# Substitutions in an antibody Fv against ribosomal protein uL13

The target is large ribosomal subunit protein uL13 from the TACK group of archaea. All structures and outcomes here are computational predictions, not measurements.

Target sequence: MTVIDAENSIAGRLASIVAKRLLEGERIIIVNAEKAVISGNRKSVINEFKSMLEIKTLRNPKRGPKRSRRPDKILKDIVWGMLPKHNYRGRSAFKRLKVYIGFPDEFKKFKVEKIAEADISRLKGKYVYLGDVAKEIGWRGL

Starting Fv: VH: QVQLVQSGAEVKKPGASVKVSCKAFGYTFTVYDIHWVRQAPGQGLEWVGWIDPNDGDTNYAQKFQGRVTMTRDTSISTAYMELSRLRSDDTAVYYCARFSLIYEKLDIWGQGTMVTVSS VL: DIQMTQSPSSVSASVGDRVTIACRASESIGLPLNWYQQRPGKAPQLLIYAASVLASGVPSRFSGSGSGTDFTLTINSLQPEDFATYYCQQYDDEPLTFGGGTKLEIK

The predicted pose of the binder on its target:
Amino acid sequence: MTVIDAENSIAGRLASIVAKRLLEGERIIIVNAEKAVISGNRKSVINEFKSMLEIKTLRNPKRGPKRSRRPDKILKDIVWGMLPKHNYRGRSAFKRLKVYIGFPDEFKKFKVEKIAEADISRLKGKYVYLGDVAKEIGWRGL
Amino acid sequence: QVQLVQSGAEVKKPGASVKVSCKAFGYTFTVYDIHWVRQAPGQGLEWVGWIDPNDGDTNYAQKFQGRVTMTRDTSISTAYMELSRLRSDDTAVYYCARFSLIYEKLDIWGQGTMVTVSS
Amino acid sequence: DIQMTQSPSSVSASVGDRVTIACRASESIGLPLNWYQQRPGKAPQLLIYAASVLASGVPSRFSGSGSGTDFTLTINSLQPEDFATYYCQQYDDEPLTFGGGTKLEIK
Repeated sequence: MTVIDAENSIAGRLASIVAKRLLEGERIIIVNAEKAVISGNRKSVINEFKSMLEIKTLRNPKRGPKRSRRPDKILKDIVWGMLPKHNYRGRSAFKRLKVYIGFPDEFKKFKVEKIAEADISRLKGKYVYLGDVAKEIGWRGL
Repeated sequence: QVQLVQSGAEVKKPGASVKVSCKAFGYTFTVYDIHWVRQAPGQGLEWVGWIDPNDGDTNYAQKFQGRVTMTRDTSISTAYMELSRLRSDDTAVYYCARFSLIYEKLDIWGQGTMVTVSS
Repeated sequence: DIQMTQSPSSVSASVGDRVTIACRASESIGLPLNWYQQRPGKAPQLLIYAASVLASGVPSRFSGSGSGTDFTLTINSLQPEDFATYYCQQYDDEPLTFGGGTKLEIK
């Protein structure tokens, strides 16, 4: 079992490494999901996420936005988008992933890994925290 | 079906301008950046720039600064690239492609527009 | 500007072969590296993004690896439809830049 800290990590780049390691058989816990970042203009990033939610809402108009507005579910969905969905390998890999907002005490005893390749220092332009994106699309916050 | 459909081939003389269109289907046009990439005959791919269709913000490769203008018309879900003061070495296929900020990928490409600049 | 160098510029191979194509960045870019397939007369198609993630609909015989400056595209058990030109592309910094391409030809 591997605990990965998403704080100040570029979400898409972190998710790509996590997806690869899940497919290799690792069991992964991601903490601090709300502190991951998306590169780009704040308004443009928020609009892309809103578009994704509008499509889901139209398909099931009886259900309001729920789990996909939370940072942990958003980050988990990004990883899912990077896994093969049409076979058992991808689905089994996804079952080995858990994602959390904040840092639950039960995981503080494990060695925590940072993914250097996803670090925010790679960005030269604008970015937005996933927690802030989530709040703009309906998440109440911590 | 998500797709980008571009305007047809153009033949121009040196010094003229060309305006290529890129119409989006099957998704909300204002959500994704549109990038423009060109390919001279027998050559590789060269980035021209991007436009954010939501607000019209642009960024151009330095090589094209001052000669390229990217615009959009959100009412018809169409992006445009205009290249002025054409030279023979601007002969290329011009592609539009959409860019996801979340996944950082150019996932949907237009079919390309051949622009030929000759005397 | 970040320059991308592909090697080899062309490869002759047979159906069923394993082929590896290399892409080297002039400075460290980390993970933001895409691979495209371009068949003659067609637009490029995304194969791989983030160095290693298969795009939707791409067969599992394609794989990508690497980080930093050195990246590879591997095609296991070549199929007839795989004979095309392959491009790498970085998106770590603007301007976005592409490798010079690798033409994969039937032997």

Numbering is sequential along each chain. Binder residues are labelled heavy or light.

In the starting model, heavy CDR-H3 lays Leu101, Ile102 and Tyr103 across a helical target surface that includes Val45, Phe49, Ile78 and Met82. Target Glu48 takes hydrogen bonds from heavy Ser100 and the backbone of heavy Leu101. Heavy Glu104 and light Asp92 form salt bridges with target Arg13, and light Asp92 and Asp93 reach target Arg122 and Lys124, respectively. Each round makes one substitution in the parent, the best design so far.

## 1. Light L31F

With light L31F in place, the binder is predicted to match the parent. In CDR-L1, leucine rests against target Arg13, Ile17 and Glu117. Phenylalanine keeps the last two and gives up Arg13, so the larger hydrophobic group seems to fit without adding anything. Leucine stays.

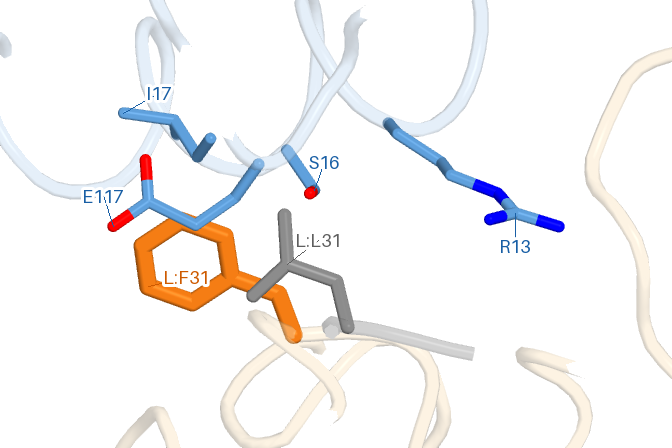
Light L31F near target Arg13, Ser16, Ile17 and Glu117, with the old side chain gray, the new one orange and target residues blue. Here and below, any dashes link polar atoms that lie close in one sampled model; the text counts only contacts that most of the models share.

## 2. Heavy Y32R

In the heavy Y32R variant, the binder's predicted hold on the target is stronger. Tyrosine in CDR-H1 lies against target Glu48, and arginine keeps that packing while adding a salt bridge. The carboxylate may prefer a more polar, nitrogen-bearing neighbour, though this comparison cannot separate charge from shape. Y32R is carried forward.

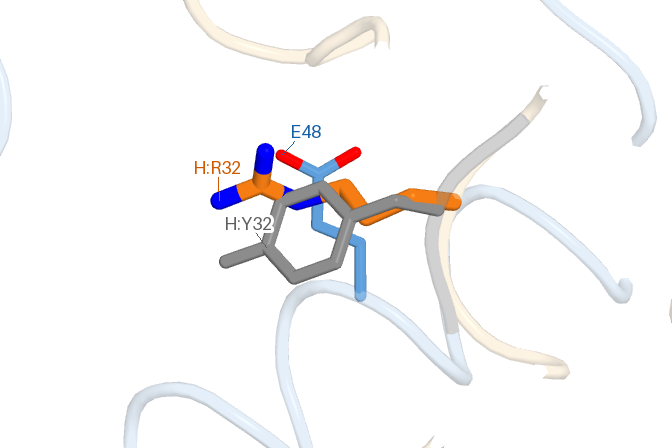
Heavy Y32R beside target Glu48.

## 3. Light V53N

Variant light V53N is predicted to be strongly affinity-lowering. Valine in CDR-L2 contacts target Ser16 and Met82. With asparagine, the binder cannot be placed reliably, so there are no new contacts to explain the drop. The parent is kept.

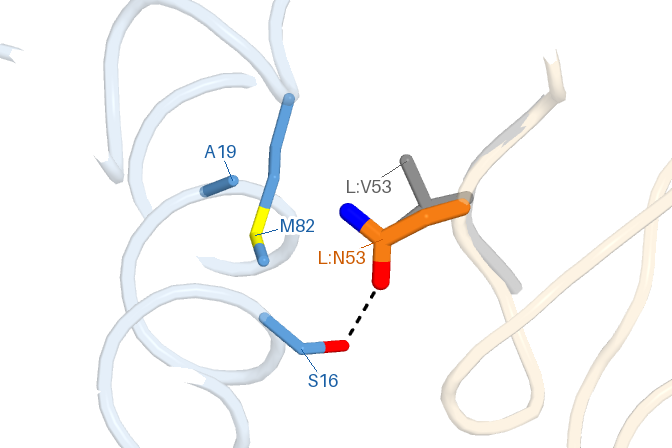
Light V53N with target Ser16, Ala19 and Met82.

## 4. Heavy S100T

With heavy S100T in place, the binder is expected to underperform the parent. Serine in CDR-H3 hydrogen-bonds to target Glu48, whereas threonine only grazes it. The added methyl group may keep the hydroxyl from lining up. Contacts shift elsewhere too, including a new backbone hydrogen bond between light Tyr91 and target Arg13, but the gains apparently do not compensate. Serine stays.

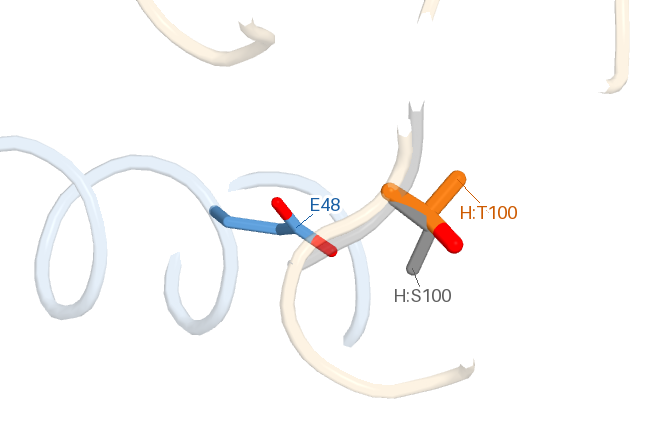
Heavy S100T beside target Glu48.

## 5. Light P32S

In the light P32S variant, the modelled hold on the target is stronger. Proline in CDR-L1 sits against target Arg13 and serine hardly reaches it, so the local contact does not explain the gain. Across the interface, heavy Asn54 gains a hydrogen bond to target Ser44, and heavy Asp55 gains one to target Asn41 plus a salt bridge with target Lys126. Some packing is lost, including heavy Tyr103 against target Ile78. Removing the rigid proline may let the Fv settle differently. P32S is carried forward.

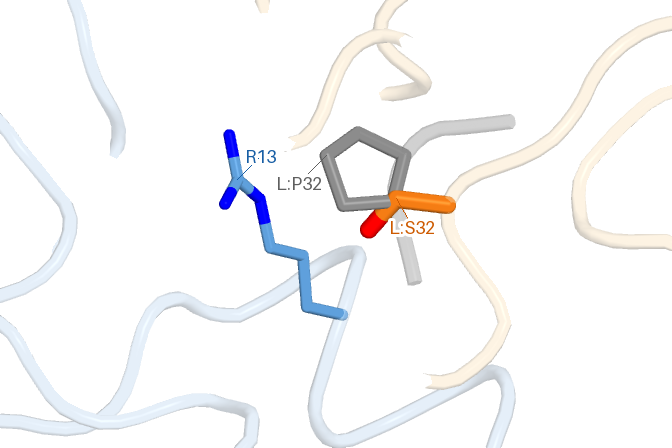
Light P32S beside target Arg13.

## 6. Heavy T30N

Variant heavy T30N is computed to be affinity-preserving. Threonine in CDR-H1 brushes target Ser44 and Asn47, and asparagine brushes only Asn47. The position appears too peripheral for this polar exchange to matter. The parent stands.

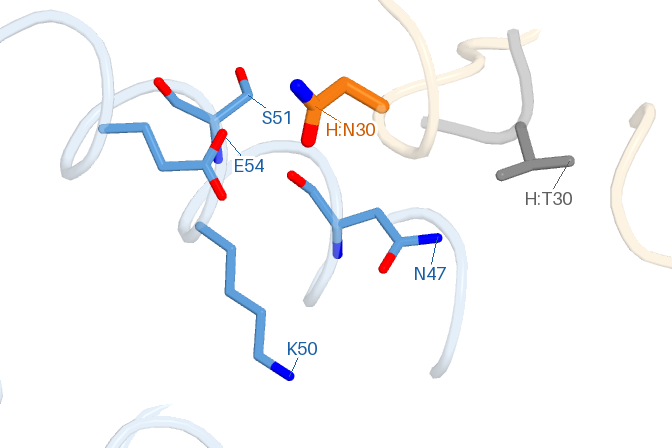
Heavy T30N near target Asn47, Lys50, Ser51 and Glu54, with the old binder superimposed on the new pose.

## 7. Light L31R

With light L31R in place, the binder is predicted to fall far below the parent. Leucine now lies against target Ser16, Ile17 and Lys20. Arginine hydrogen-bonds to Ser16 and still contacts the other two, but brings its positive charge close to Lys20. That repulsion is a likely cost. Heavy Asn54 also loses its hydrogen bond to target Ser44, and light Tyr91 its packing against target Arg13. Leucine stays.

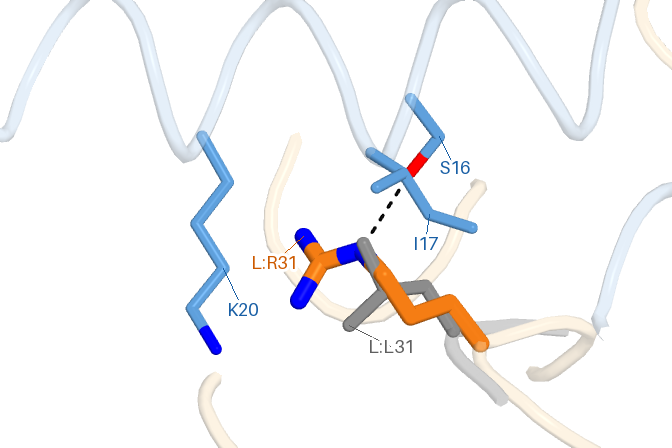
Light L31R with target Ser16, Ile17 and Lys20.

## 8. Heavy L101W

In the heavy L101W variant, the predicted hold is weaker. Tryptophan keeps leucine's contacts with target Ser44 and Val45 and extends to target Ser39 and Gly40. However, target Glu48 loses its hydrogen bonds from this position's backbone and from heavy Ser100, along with its packing against heavy Ile102. The bulky ring probably displaces CDR-H3, trading well-aligned bonds for extra surface. The parent is kept.

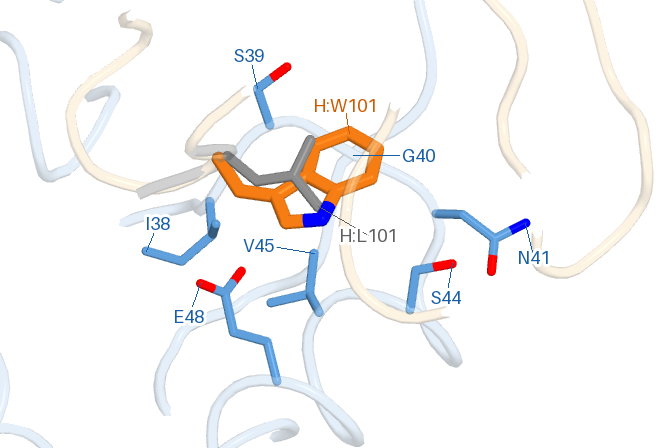
Heavy L101W among target Ser39, Gly40, Ser44, Val45 and Glu48.

## 9. Light G30R

Variant light G30R is modelled as sharply affinity-lowering. Glycine in CDR-L1 scarcely meets target Glu117, while arginine packs against it and forms a salt bridge. Heavy Asn54 loses its hydrogen bond to target Ser44, but the contacts do not account for so large a drop. The loop may need a backbone shape that glycine adopts more easily. Glycine stays.

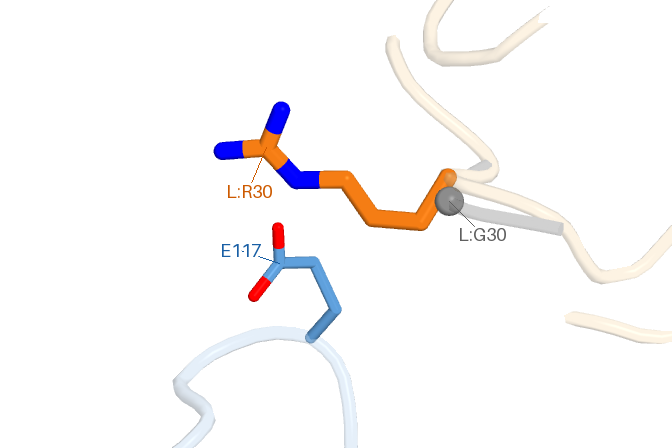
Light G30R beside target Glu117.

## 10. Heavy R32H

With heavy R32H in place, the binder is expected to match the parent. Histidine keeps the packing against target Glu48 but lacks the salt bridge. The bridge therefore seems dispensable, and the advantage over tyrosine may lie in polarity or fit. Arginine remains in the parent.

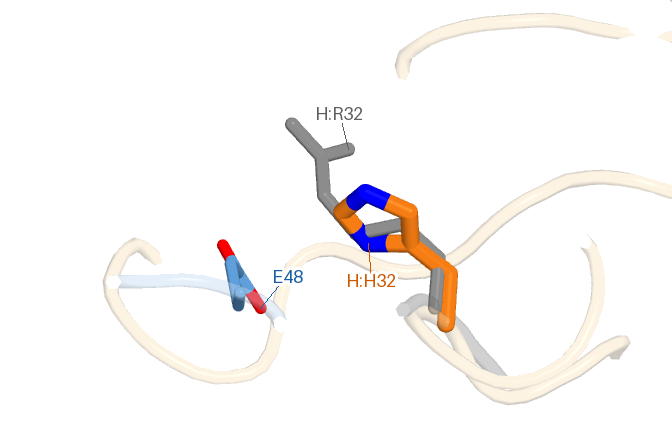
Heavy R32H beside target Glu48.

## 11. Heavy D52N

In the heavy D52N variant, the computed hold is essentially unchanged. Both aspartate and asparagine hydrogen-bond from CDR-H2 to target Ser44, although neighbouring heavy Asn54 loses its own bond to that serine. A hydroxyl can pair with either a carboxylate or an amide, so the charge appears unnecessary. The parent stands.

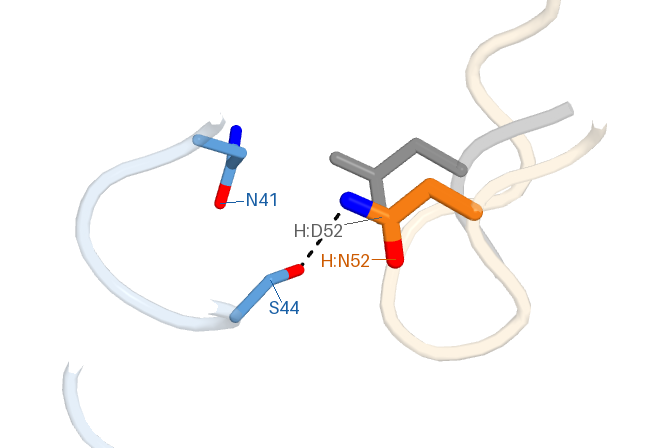
Heavy D52N with target Asn41 and Ser44.

## 12. Light V53S

Variant light V53S is predicted to be affinity-preserving. Serine keeps valine's contact with target Met82 and adds a hydrogen bond to its backbone. Packing improves around target Ile78 and Met82, while heavy Asn54 loses its bond to target Ser44. Since serine is tolerated, asparagine's result in round 3 may reflect length or geometry more than polarity, though the parents differ. Valine stays.

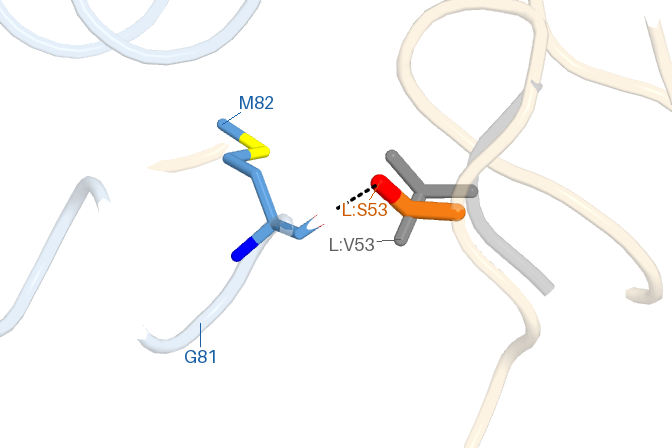
Light V53S with target Gly81 and Met82.

## 13. Heavy N54L

With heavy N54L in place, the modelled binder performs about as well as the parent. Leucine in CDR-H2 still touches target Lys43 but gives up asparagine's packing and hydrogen bond with target Ser44. Heavy Asp55 and Asp57 also lose their salt bridges with target Lys126. These polar contacts may contribute little, which cautions against crediting them for round 5. The parent is kept.

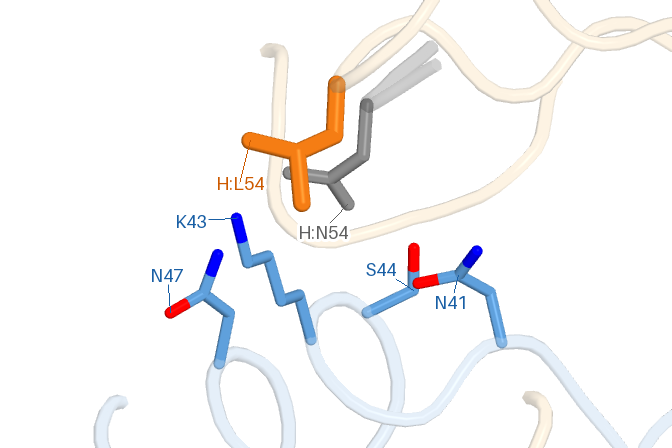
Heavy N54L near target Asn41, Lys43, Ser44 and Asn47.

## 14. Heavy D33N

In the heavy D33N variant, the predicted hold is stronger. Neither side chain at this CDR-H1 position makes a consistent contact with the target, so contacts give no explanation. One possibility is that removing a negative charge suits a loop that faces target Glu48. D33N is carried forward.

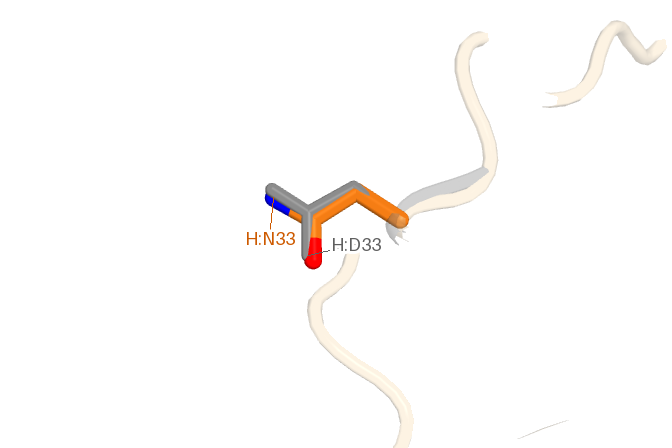
Heavy D33N, with no target residue near enough to draw.

## 15. Light A50Y

Variant light A50Y is computed to be affinity-lowering. Alanine in CDR-L2 only skims target Ser16. Tyrosine spreads over target Gly12, Arg13, Ser16 and Met82, while light Tyr49 loses its contact with Met82. The new ring may crowd a space better suited to a small side chain. Alanine stays.

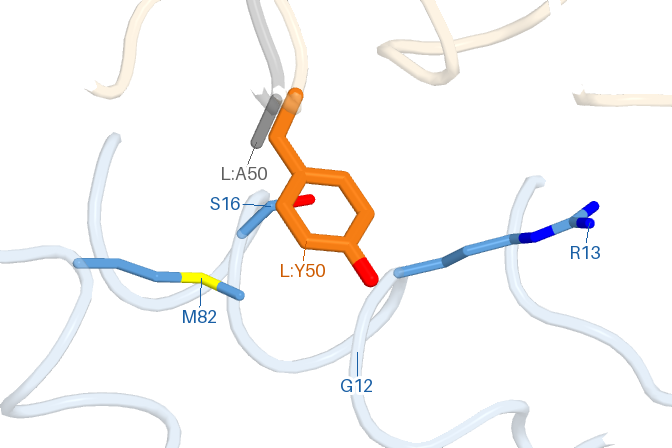
Light A50Y with target Gly12, Arg13, Ser16 and Met82.

## The best design

The top-ranked variant carries heavy Y32R, heavy D33N and light P32S. Its predicted binding is far better than that of the starting design, and its interface is modelled with confidence.

Final Fv: VH: QVQLVQSGAEVKKPGASVKVSCKAFGYTFTVRNIHWVRQAPGQGLEWVGWIDPNDGDTNYAQKFQGRVTMTRDTSISTAYMELSRLRSDDTAVYYCARFSLIYEKLDIWGQGTMVTVSS VL: DIQMTQSPSSVSASVGDRVTIACRASESIGLSLNWYQQRPGKAPQLLIYAASVLASGVPSRFSGSGSGTDFTLTINSLQPEDFATYYCQQYDDEPLTFGGGTKLEIK

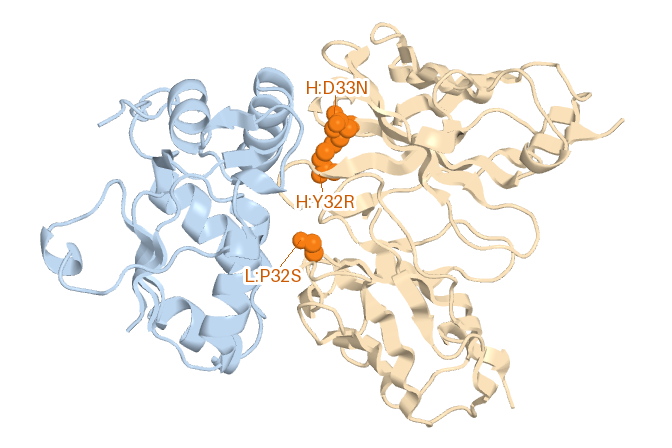
The whole final complex, with the target pale blue, the binder pale orange and side chains that differ from the start as orange spheres.

## What this target wants from a binder

The predictions favor a hydrophobic CDR-H3 centre, with heavy Leu101, Ile102 and Tyr103 covering target Val45, Phe49, Met52, Ile78 and Met82. Target Glu48 is best served by hydrogen bonds from heavy Ser100 and the heavy Leu101 backbone, with arginine or histidine alongside at heavy 32. Acidic heavy Glu104 and light Glu27, Asp92 and Asp93 meet basic target Arg13, Arg122 and Lys124, although no round substitutes them.

On the light chain, the models favor a hydrophobic residue at 31, glycine over arginine at 30, serine over proline at 32, and small side chains at 50 and 53. At heavy 33 they prefer asparagine to aspartate, while heavy 30, 52 and 54 tolerate the substitutions tried.

The predictions argue against added bulk at heavy 100, heavy 101 and light 50, asparagine at light 53, and positive charge near target Lys20. Extra contacts alone are a poor guide, since several larger side chains touch more of this target yet lower the predicted affinity.